Fitting an antibody to a helical face of a plant transcription repressor

The chemical problem at this site was a mixed surface. The target, a transcription repressor from Liliopsida or possibly one domain of it, presented helices rich in leucine and methionine, with acidic and basic side chains close by. A binder had to cover the greasy parts while leaving the charges in contact with water or a suitable partner.

The target sequence: MEEAKPETGIEESITMSISSEDPYQDFRASMEEMVVAHELREWHSLQELLHCYLRLNERKNHKVIMLAFVDLLMQLMEMEKEV

The starting antibody Fv: VH: QVQLVQSGAEVKKPGSSVKVSCKASGGLLSGAPVGWVRQAPGQGLEWVGSVDPSNGKTNYARKFQGRVTITADKSSNIAYMELTSLRFEDTAVYYCARDLLFGDFGDGDRPSAVIVVWGQGTTVTVSS VL: QSALTQPPSASGSPGQSVTISCTGTYNDIGYGYYDSWYQQHAGKVPKLMIFEDDRRPSGVPDRFSGSKSGNTASLTVSGLQAEDEADYYCSSYVNSDNILVFGGGTKLTVL

Predicted complex (target, then binder):
């Protein structure tokens, strides 16, 4: 998945490219970048992020998007415990 | 840190009501739904219902509809479960929980749900 | 009775493997993307062991594994240890009612 340019590249950064060899890792990395770039720290914001990915990607990718999101959320919760 | 801290034990008579509180700490899960699970002595886990603090929307298991009210006070981060017309079989430990509901809601997809944080439990004893 | 059916008990000797089944209707388990499993020791709060059918949270030993086939989810505990003796509950989301449902629980005994 390519790094998005400001504003015009957001949809490209959250959609899977035709040549993806590891969709899970692509979505996971993209989501991590979006969390950092937009300073997403609350449930509502994370939920909106998930909805954007689901809306902008084909249904065949929705299960892997869900897996990546839930894994990311669990990681973020684990990091919060250590603060 | 994510924690759920519940009010203390209650002893109630049949026909009365109980209101259990659950204070959520802030953090990443601030604003996420709060669910309630009960467990009668020696029995399994039983879902009661949940509330979404952002809009007050609730979902109740059919067994409890009409007797349970689950609310949230967004400003204090406290959720409440009130159970009315108490019976002896309502004697149980009542847990609050963060139940995270994920998913695309398009055709053919189903949400995924998982309880990631549990409160310490509140024992409610219904006794004459 | 619960829409998720678990055996009421299971047992194994130390070092062996035990699999606990959880079977539901299409609306309870076959339509859920993911199921979860909870462990509860006597007198303790439940602990999440498996989510997304087969994922383990940090701190859960890899001898706990989950799987799903059709309307049946399975929790397998390999290399059984004394501390695995506990009650185990499966859970799934019921979309028609927007609620969680738990199985009736399985008491795992280590012989």
């Amino acid at each position: 998945m390519e790094e998005a340019k400001p504003e015009t590249g957001i949809e490209e950064s959250i959609t899977m490219s035709i040549s993806s060899e590891d969709p899970y890792q692509d979505f996971r990395a993209s989501m991590e970048e979006m969390v950092v770039a937009h300073e997403l720290r609350e449930w509502h914001s994370l939920q909106e992020l998930l909805h954007c990915y689901l809306r902008l990607n084909e249904r065949k990718n929705h299960k892997v998007i869900m897996l990546a999101f839930v894994d990311l959320l669990m990681q973020l919760m684990e990091m919060e415990k250590e603060v | 840190q994510v924690q759920l801290v519940q009010s203390g034990a209650e002893v109630k008579k049949p026909g009365s009501s109980v209101k259990v509180s659950c204070k959520a700490s802030g953090g990443l899960l601030s604003g996420a739904p709060v669910g309630w699970v009960r467990q009668a002595p020696g029995q399994g886990l039983e879902w009661v219902g949940s509330v979404d603090p952002s809009n007050g929307k609730t979902n109740y298991a059919r067994k409890f509809q009409g007797r349970v009210t689950i609310t949230a006070d967004k400003s204090s981060n406290i959720a409440y479960m009130e159970l009315t017309s108490l019976r002896f079989e309502d004697t149980a430990v009542y847990y609050c929980a963060r139940d995270l509901l994920f998913g695309d809601f398009g055709d053919g997809d189903r949400p995924s749900a998982v309880i990631v944080v549990w409160g310490q439990g509140t024992t409610v004893t219904v006794s004459s | 009775q619960s829409a998720l059916t678990q055996p009421p008990s299971a047992s194994g000797s130390p070092g062996q493997s035990v699999t606990i089944s959880c079977t539901g209707t299409y609306n309870d388990i076959g339509y859920g993307y993911y199921d979860s499993w909870y462990q509860q020791h006597a007198g303790k709060v439940p602990k999440l062991m498996i989510f997304e059918d087969d994922r383990r949270p940090s701190g859960v030993p890899d001898r706990f594994s989950g799987s799903k086939s059709g309307n049946t989810a399975s929790l397998t505990v390999s290399g059984l240890q004394a501390e695995d003796e506990a009650d185990y509950y499966c859970s799934s989301y019921v979309n028609s009612d927007n609620i969680l449902v738990f199985g009736g629980g399985t008491k795992l005994t280590v012989l």

All structures here came from models, and every effect on binding was predicted by evaluating those models, with nothing measured. Numbering runs sequentially along each chain, rather than by an antibody convention.

At the start, heavy-chain L28 in CDR-H1 lay against target R41, L46, L76 and M77. In CDR-H3, heavy-chain L100 and F102 met target W43, while heavy-chain V116 covered target M74 and M77. Light-chain R55 formed a salt bridge with target D71. Each variant was compared with the parent, meaning the best design up to that point.

Heavy-chain P33F and V114T, when placed in the starting design, shifted predicted binding very unfavorably. The proline had only grazed target W43, and the valine target M74. No reliable pose emerged, so the contacts offered no explanation, though replacing a proline could have altered the shape of CDR-H1.

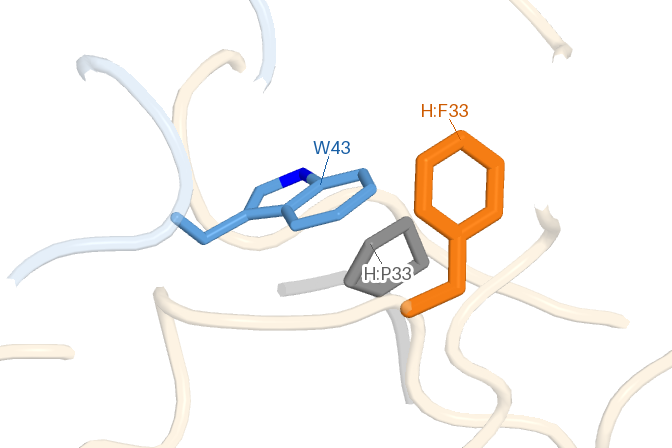
Heavy-chain P33F near target W43, laid onto the parent's pose, with the old side chain gray, the new one orange and the target blue. In every panel, a dashed line is a polar contact in that particular model; some don't hold up in repeat predictions, and the text doesn't count them.

As a result of heavy-chain L28I, S30R and F102L, predicted affinity increased. The isoleucine kept the backbone hydrogen bonds to target W43 and E80, left R41, and added packing against L73 and E80. Where serine had brushed target W43, arginine made a backbone hydrogen bond to it and lay against E42. The smaller leucine at 102 kept target F69 and V70 but released W43 and M66. A firmer CDR-H1 was a plausible reason, although no mutation could be credited alone. This variant became the parent.

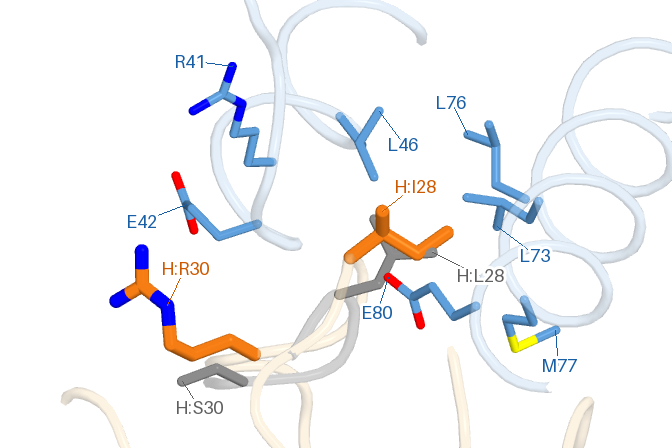
Heavy-chain L28I and S30R with target R41, E42, L46, L73, L76, M77 and E80.

With light-chain Y34R and P57S, modelled binding went down. The tyrosine in CDR-L1 had rested against target K63, whereas arginine found no lasting contact, perhaps because it brought a positive charge toward a lysine. In CDR-L2, proline had lightly touched target L67, D71 and M74, and serine reached only M74.

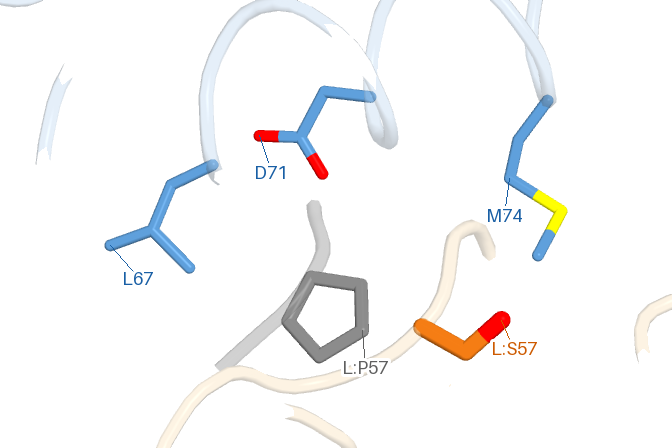
Light-chain P57S with target L67, D71 and M74.

Where heavy-chain R30G and S54T were made with light-chain F51Y, predicted affinity slipped. Glycine lost the arginine's hold on target E42 and W43, and threonine lost a faint contact with H44. The framework phenylalanine had covered target M66, L67 and V70; tyrosine kept V70 and hydrogen-bonded to D71. The pose also moved, and the new bond apparently did not repay the losses.

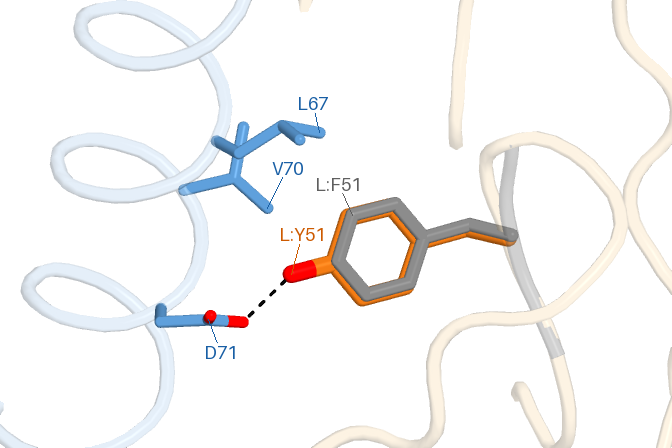
Light-chain F51Y with target L67, V70 and D71, the parent laid onto the new pose.

Heavy-chain D109S, placed alone in the parent, shifted computed binding unfavorably. This CDR-H3 aspartate had formed a salt bridge with target R59 and a hydrogen bond with H62. Serine, shorter and uncharged, kept neither, which suggested that the carboxylate was useful in this parent.

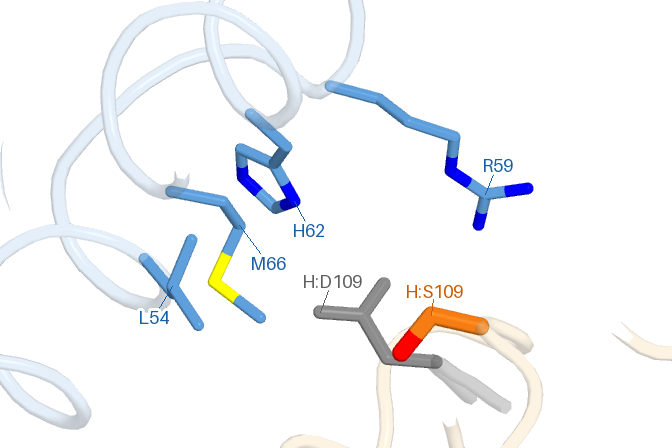
Heavy-chain D109S with target L54, R59, H62 and M66.

As a result of heavy-chain R30L and L100E, predicted affinity fell sharply. The model could not place this variant convincingly. In the parent, R30 had engaged target E42 and W43, and L100 had packed against W43. Putting a carboxylate against that ring might have been costly, but the two mutations could not be separated.

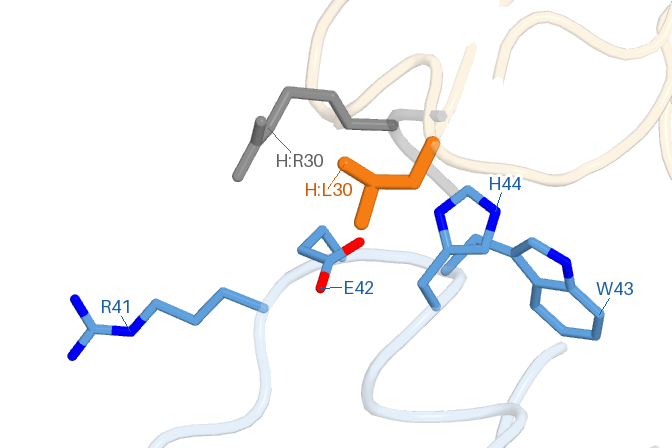
Heavy-chain R30L, laid onto the parent's pose, with target R41, E42, W43 and H44.

With heavy-chain V116L, modelled binding went up greatly. Valine had reached target M74 and M77; leucine kept both and extended to V70 and L73. The longer side chain probably filled this hydrophobic patch more completely. Elsewhere, the heavy-chain L101 backbone gained a hydrogen bond to target Q47, and the gain came despite heavy-chain D104 losing a salt bridge to target R55. This variant became the parent.

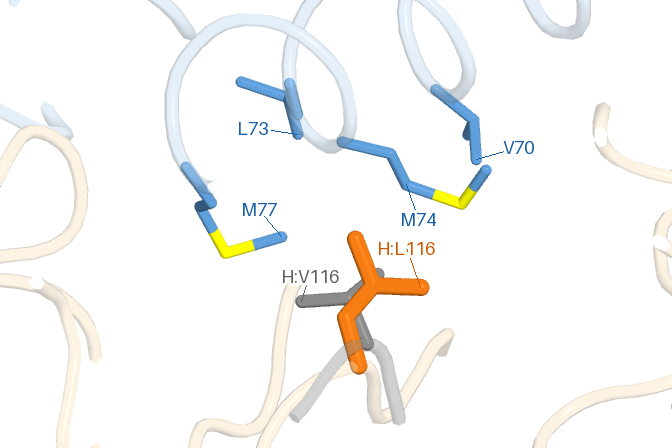
Heavy-chain V116L with target V70, L73, M74 and M77.

Where heavy-chain R30G was paired with light-chain S58Y, predicted affinity dropped. Arginine had hydrogen-bonded to the backbones of target R41 and W43 and packed on E42, while glycine scarcely reached W43. The tyrosine in CDR-L2 reproduced serine's packing and backbone hydrogen bond with target D71, so suspicion fell on the glycine.

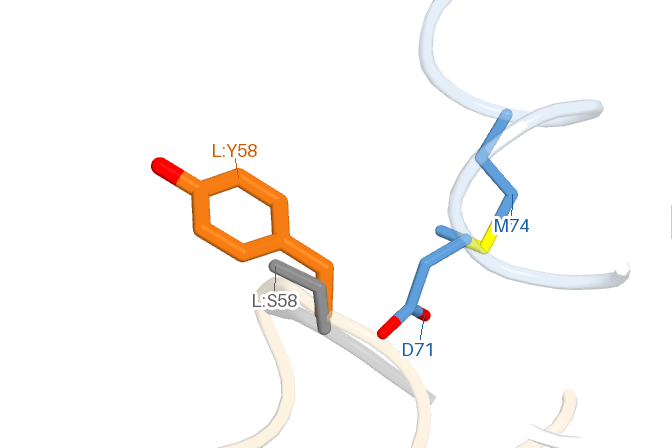
Light-chain S58Y with target D71 and M74.

Heavy-chain D107M, when placed in the parent, left predicted binding about where it was. Aspartate and methionine each only skimmed target R59. This part of CDR-H3 seemed too loosely engaged for its charge to matter much.

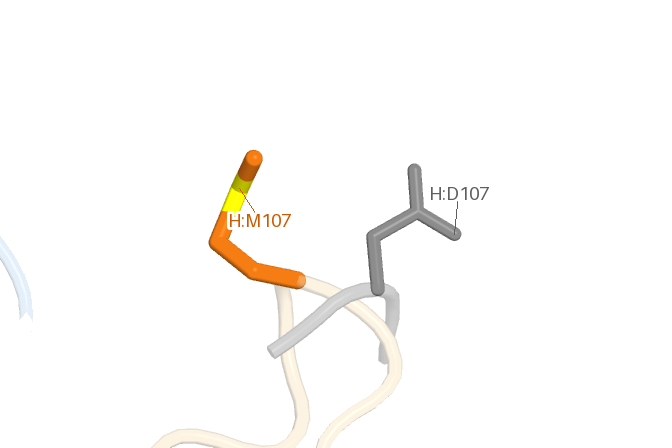
Heavy-chain D107M, with no target residue close enough to be drawn.

With heavy-chain R30Y and light-chain S58Y, computed affinity roughly held. Tyrosine at 30 lost the bond to target R41 but kept the packing on E42 and the backbone bond to W43, and light-chain Y58 again met target D71. This variant differed from the R30G and S58Y pair only at position 30, so tyrosine outperformed glycine there. A substantial side chain seemed to matter more than a positive charge.

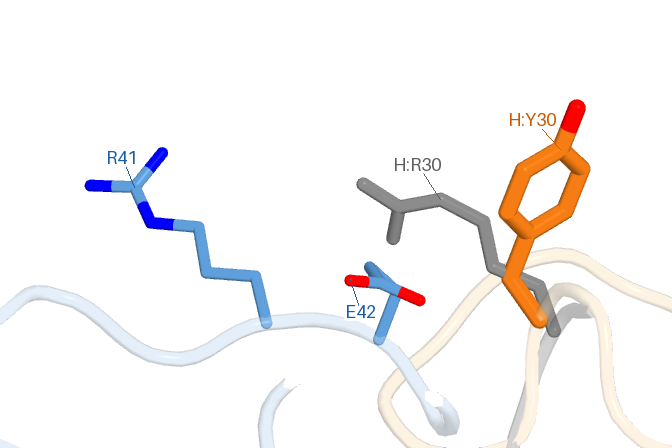
Heavy-chain R30Y with target R41 and E42.

With heavy-chain S54G, L100G and D107I, modelled binding went down steeply, and no dependable pose was found. S54 and D107 had been marginal, near target H44 and R59 respectively, whereas L100 had packed on W43. Both variants that replaced L100 had now lost the pose, which pointed to that leucine without isolating it.

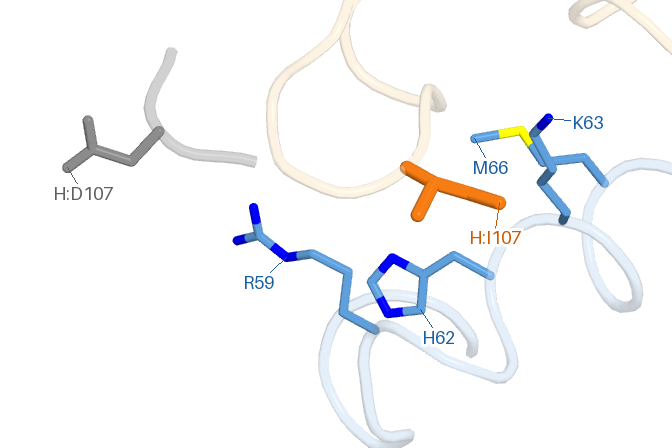
Heavy-chain D107I, laid onto the parent's pose, with target R59, H62, K63 and M66.

Where heavy-chain G27A was made, predicted affinity declined. Glycine had lain loosely by target R41 and E80, and alanine gained a backbone hydrogen bond to E80. However, heavy-chain L101 lost its bond to target Q47, and light-chain Y34 left target K63. The local contacts did not explain the decline; CDR-H1 may have needed glycine's conformational freedom.

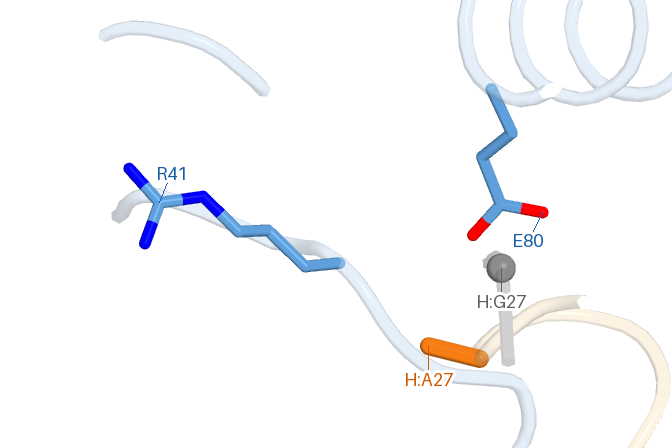
Heavy-chain G27A with target R41 and E80.

Heavy-chain I28V and light-chain D54E, placed together in the parent, shifted computed binding very unfavorably. Valine retained the backbone bonds and the packing on target L76 and E80, but no longer reached R41, L46, L73 or M77. Glutamate preserved the aspartate's salt bridge with target K63, although neighboring light-chain E52 lost its backbone bond to that lysine. An underfilled pocket at 28 was the likelier cause.

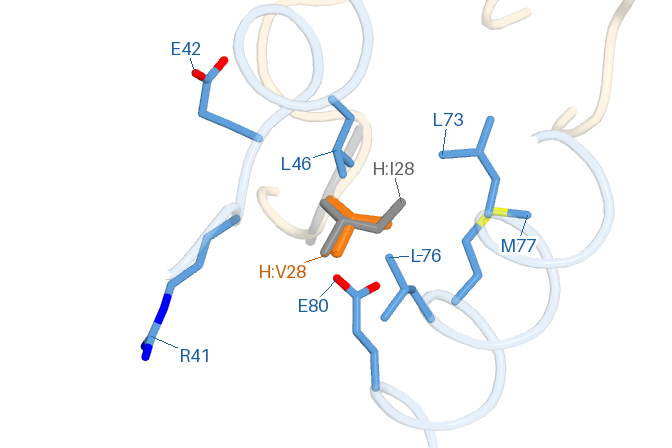
Heavy-chain I28V with target R41, E42, L46, L73, L76, M77 and E80.

As a result of heavy-chain F105Y and light-chain R55L, predicted affinity rose. Neither aromatic residue at 105 held a steady contact. Light-chain R55 no longer bridged to target D71 in this parent and instead lay against K63 and L67, as did its replacement. Leucine may have offered similar packing without a positive charge beside the lysine, though the tyrosine's share was unknown. This variant became the parent.

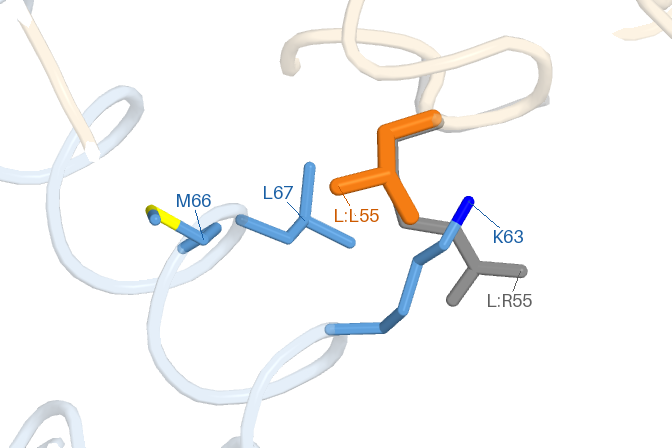
Light-chain R55L with target K63, M66 and L67.

With heavy-chain I28L, L102P and D109N, modelled binding went down. Leucine at 28 kept most of isoleucine's contacts, apart from packing on target E80, and asparagine at 109 settled against R59, which aspartate now barely reached. Proline at 102 abandoned target L50, M66 and F69 and only brushed W43. Heavy-chain R30 also lost its hold on target R41, E42 and W43. The lost packing at 102 was a reasonable suspect, but remained unproven.

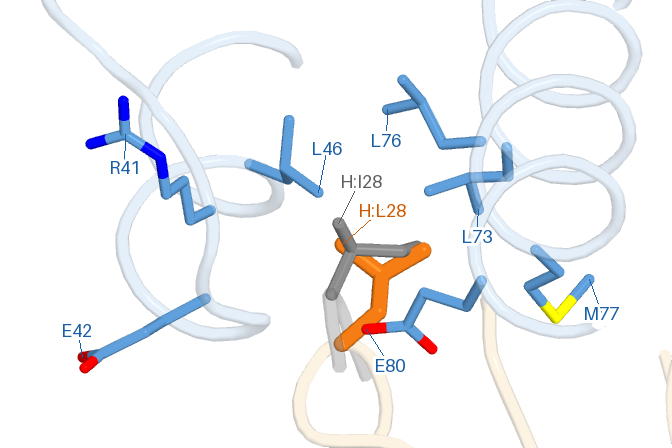
Heavy-chain I28L with target R41, E42, L46, L73, L76, M77 and E80.

The best design overall carried heavy-chain L28I, S30R, F102L, F105Y and V116L with light-chain R55L. It had a confidently modelled interface and was predicted to bind far better than the start.

Its sequence: VH: QVQLVQSGAEVKKPGSSVKVSCKASGGILRGAPVGWVRQAPGQGLEWVGSVDPSNGKTNYARKFQGRVTITADKSSNIAYMELTSLRFEDTAVYYCARDLLLGDYGDGDRPSAVILVWGQGTTVTVSS VL: QSALTQPPSASGSPGQSVTISCTGTYNDIGYGYYDSWYQQHAGKVPKLMIFEDDLRPSGVPDRFSGSKSGNTASLTVSGLQAEDEADYYCSSYVNSDNILVFGGGTKLTVL

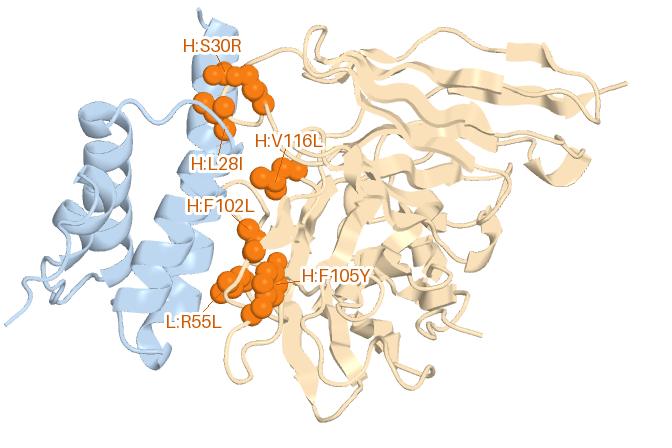
The final complex, with the target pale blue, the binder pale orange and side chains that differ from the start as orange spheres.

The predictions favored a binder built on well-fitted aliphatic side chains. The clearest case was heavy-chain L116 over target V70, L73, M74 and M77. With less certainty, they favored heavy-chain I28 against target L46, L76 and M77, heavy-chain L100 on target W43, and heavy-chain L102 against target L50, M66 and F69. Around that core, they favored glycine at heavy-chain 27, a large residue at heavy-chain 30 beside target E42, and aspartate at heavy-chain 109 near target R59. Light-chain F51 covered target M66, L67 and V70, while target K63 appeared to suit an acid at light-chain 54 and a neutral residue at 55. The changes to avoid, on these predictions, were shrinking or charging the core side chains, putting glycine at heavy-chain 30, and bringing positive charge toward target K63.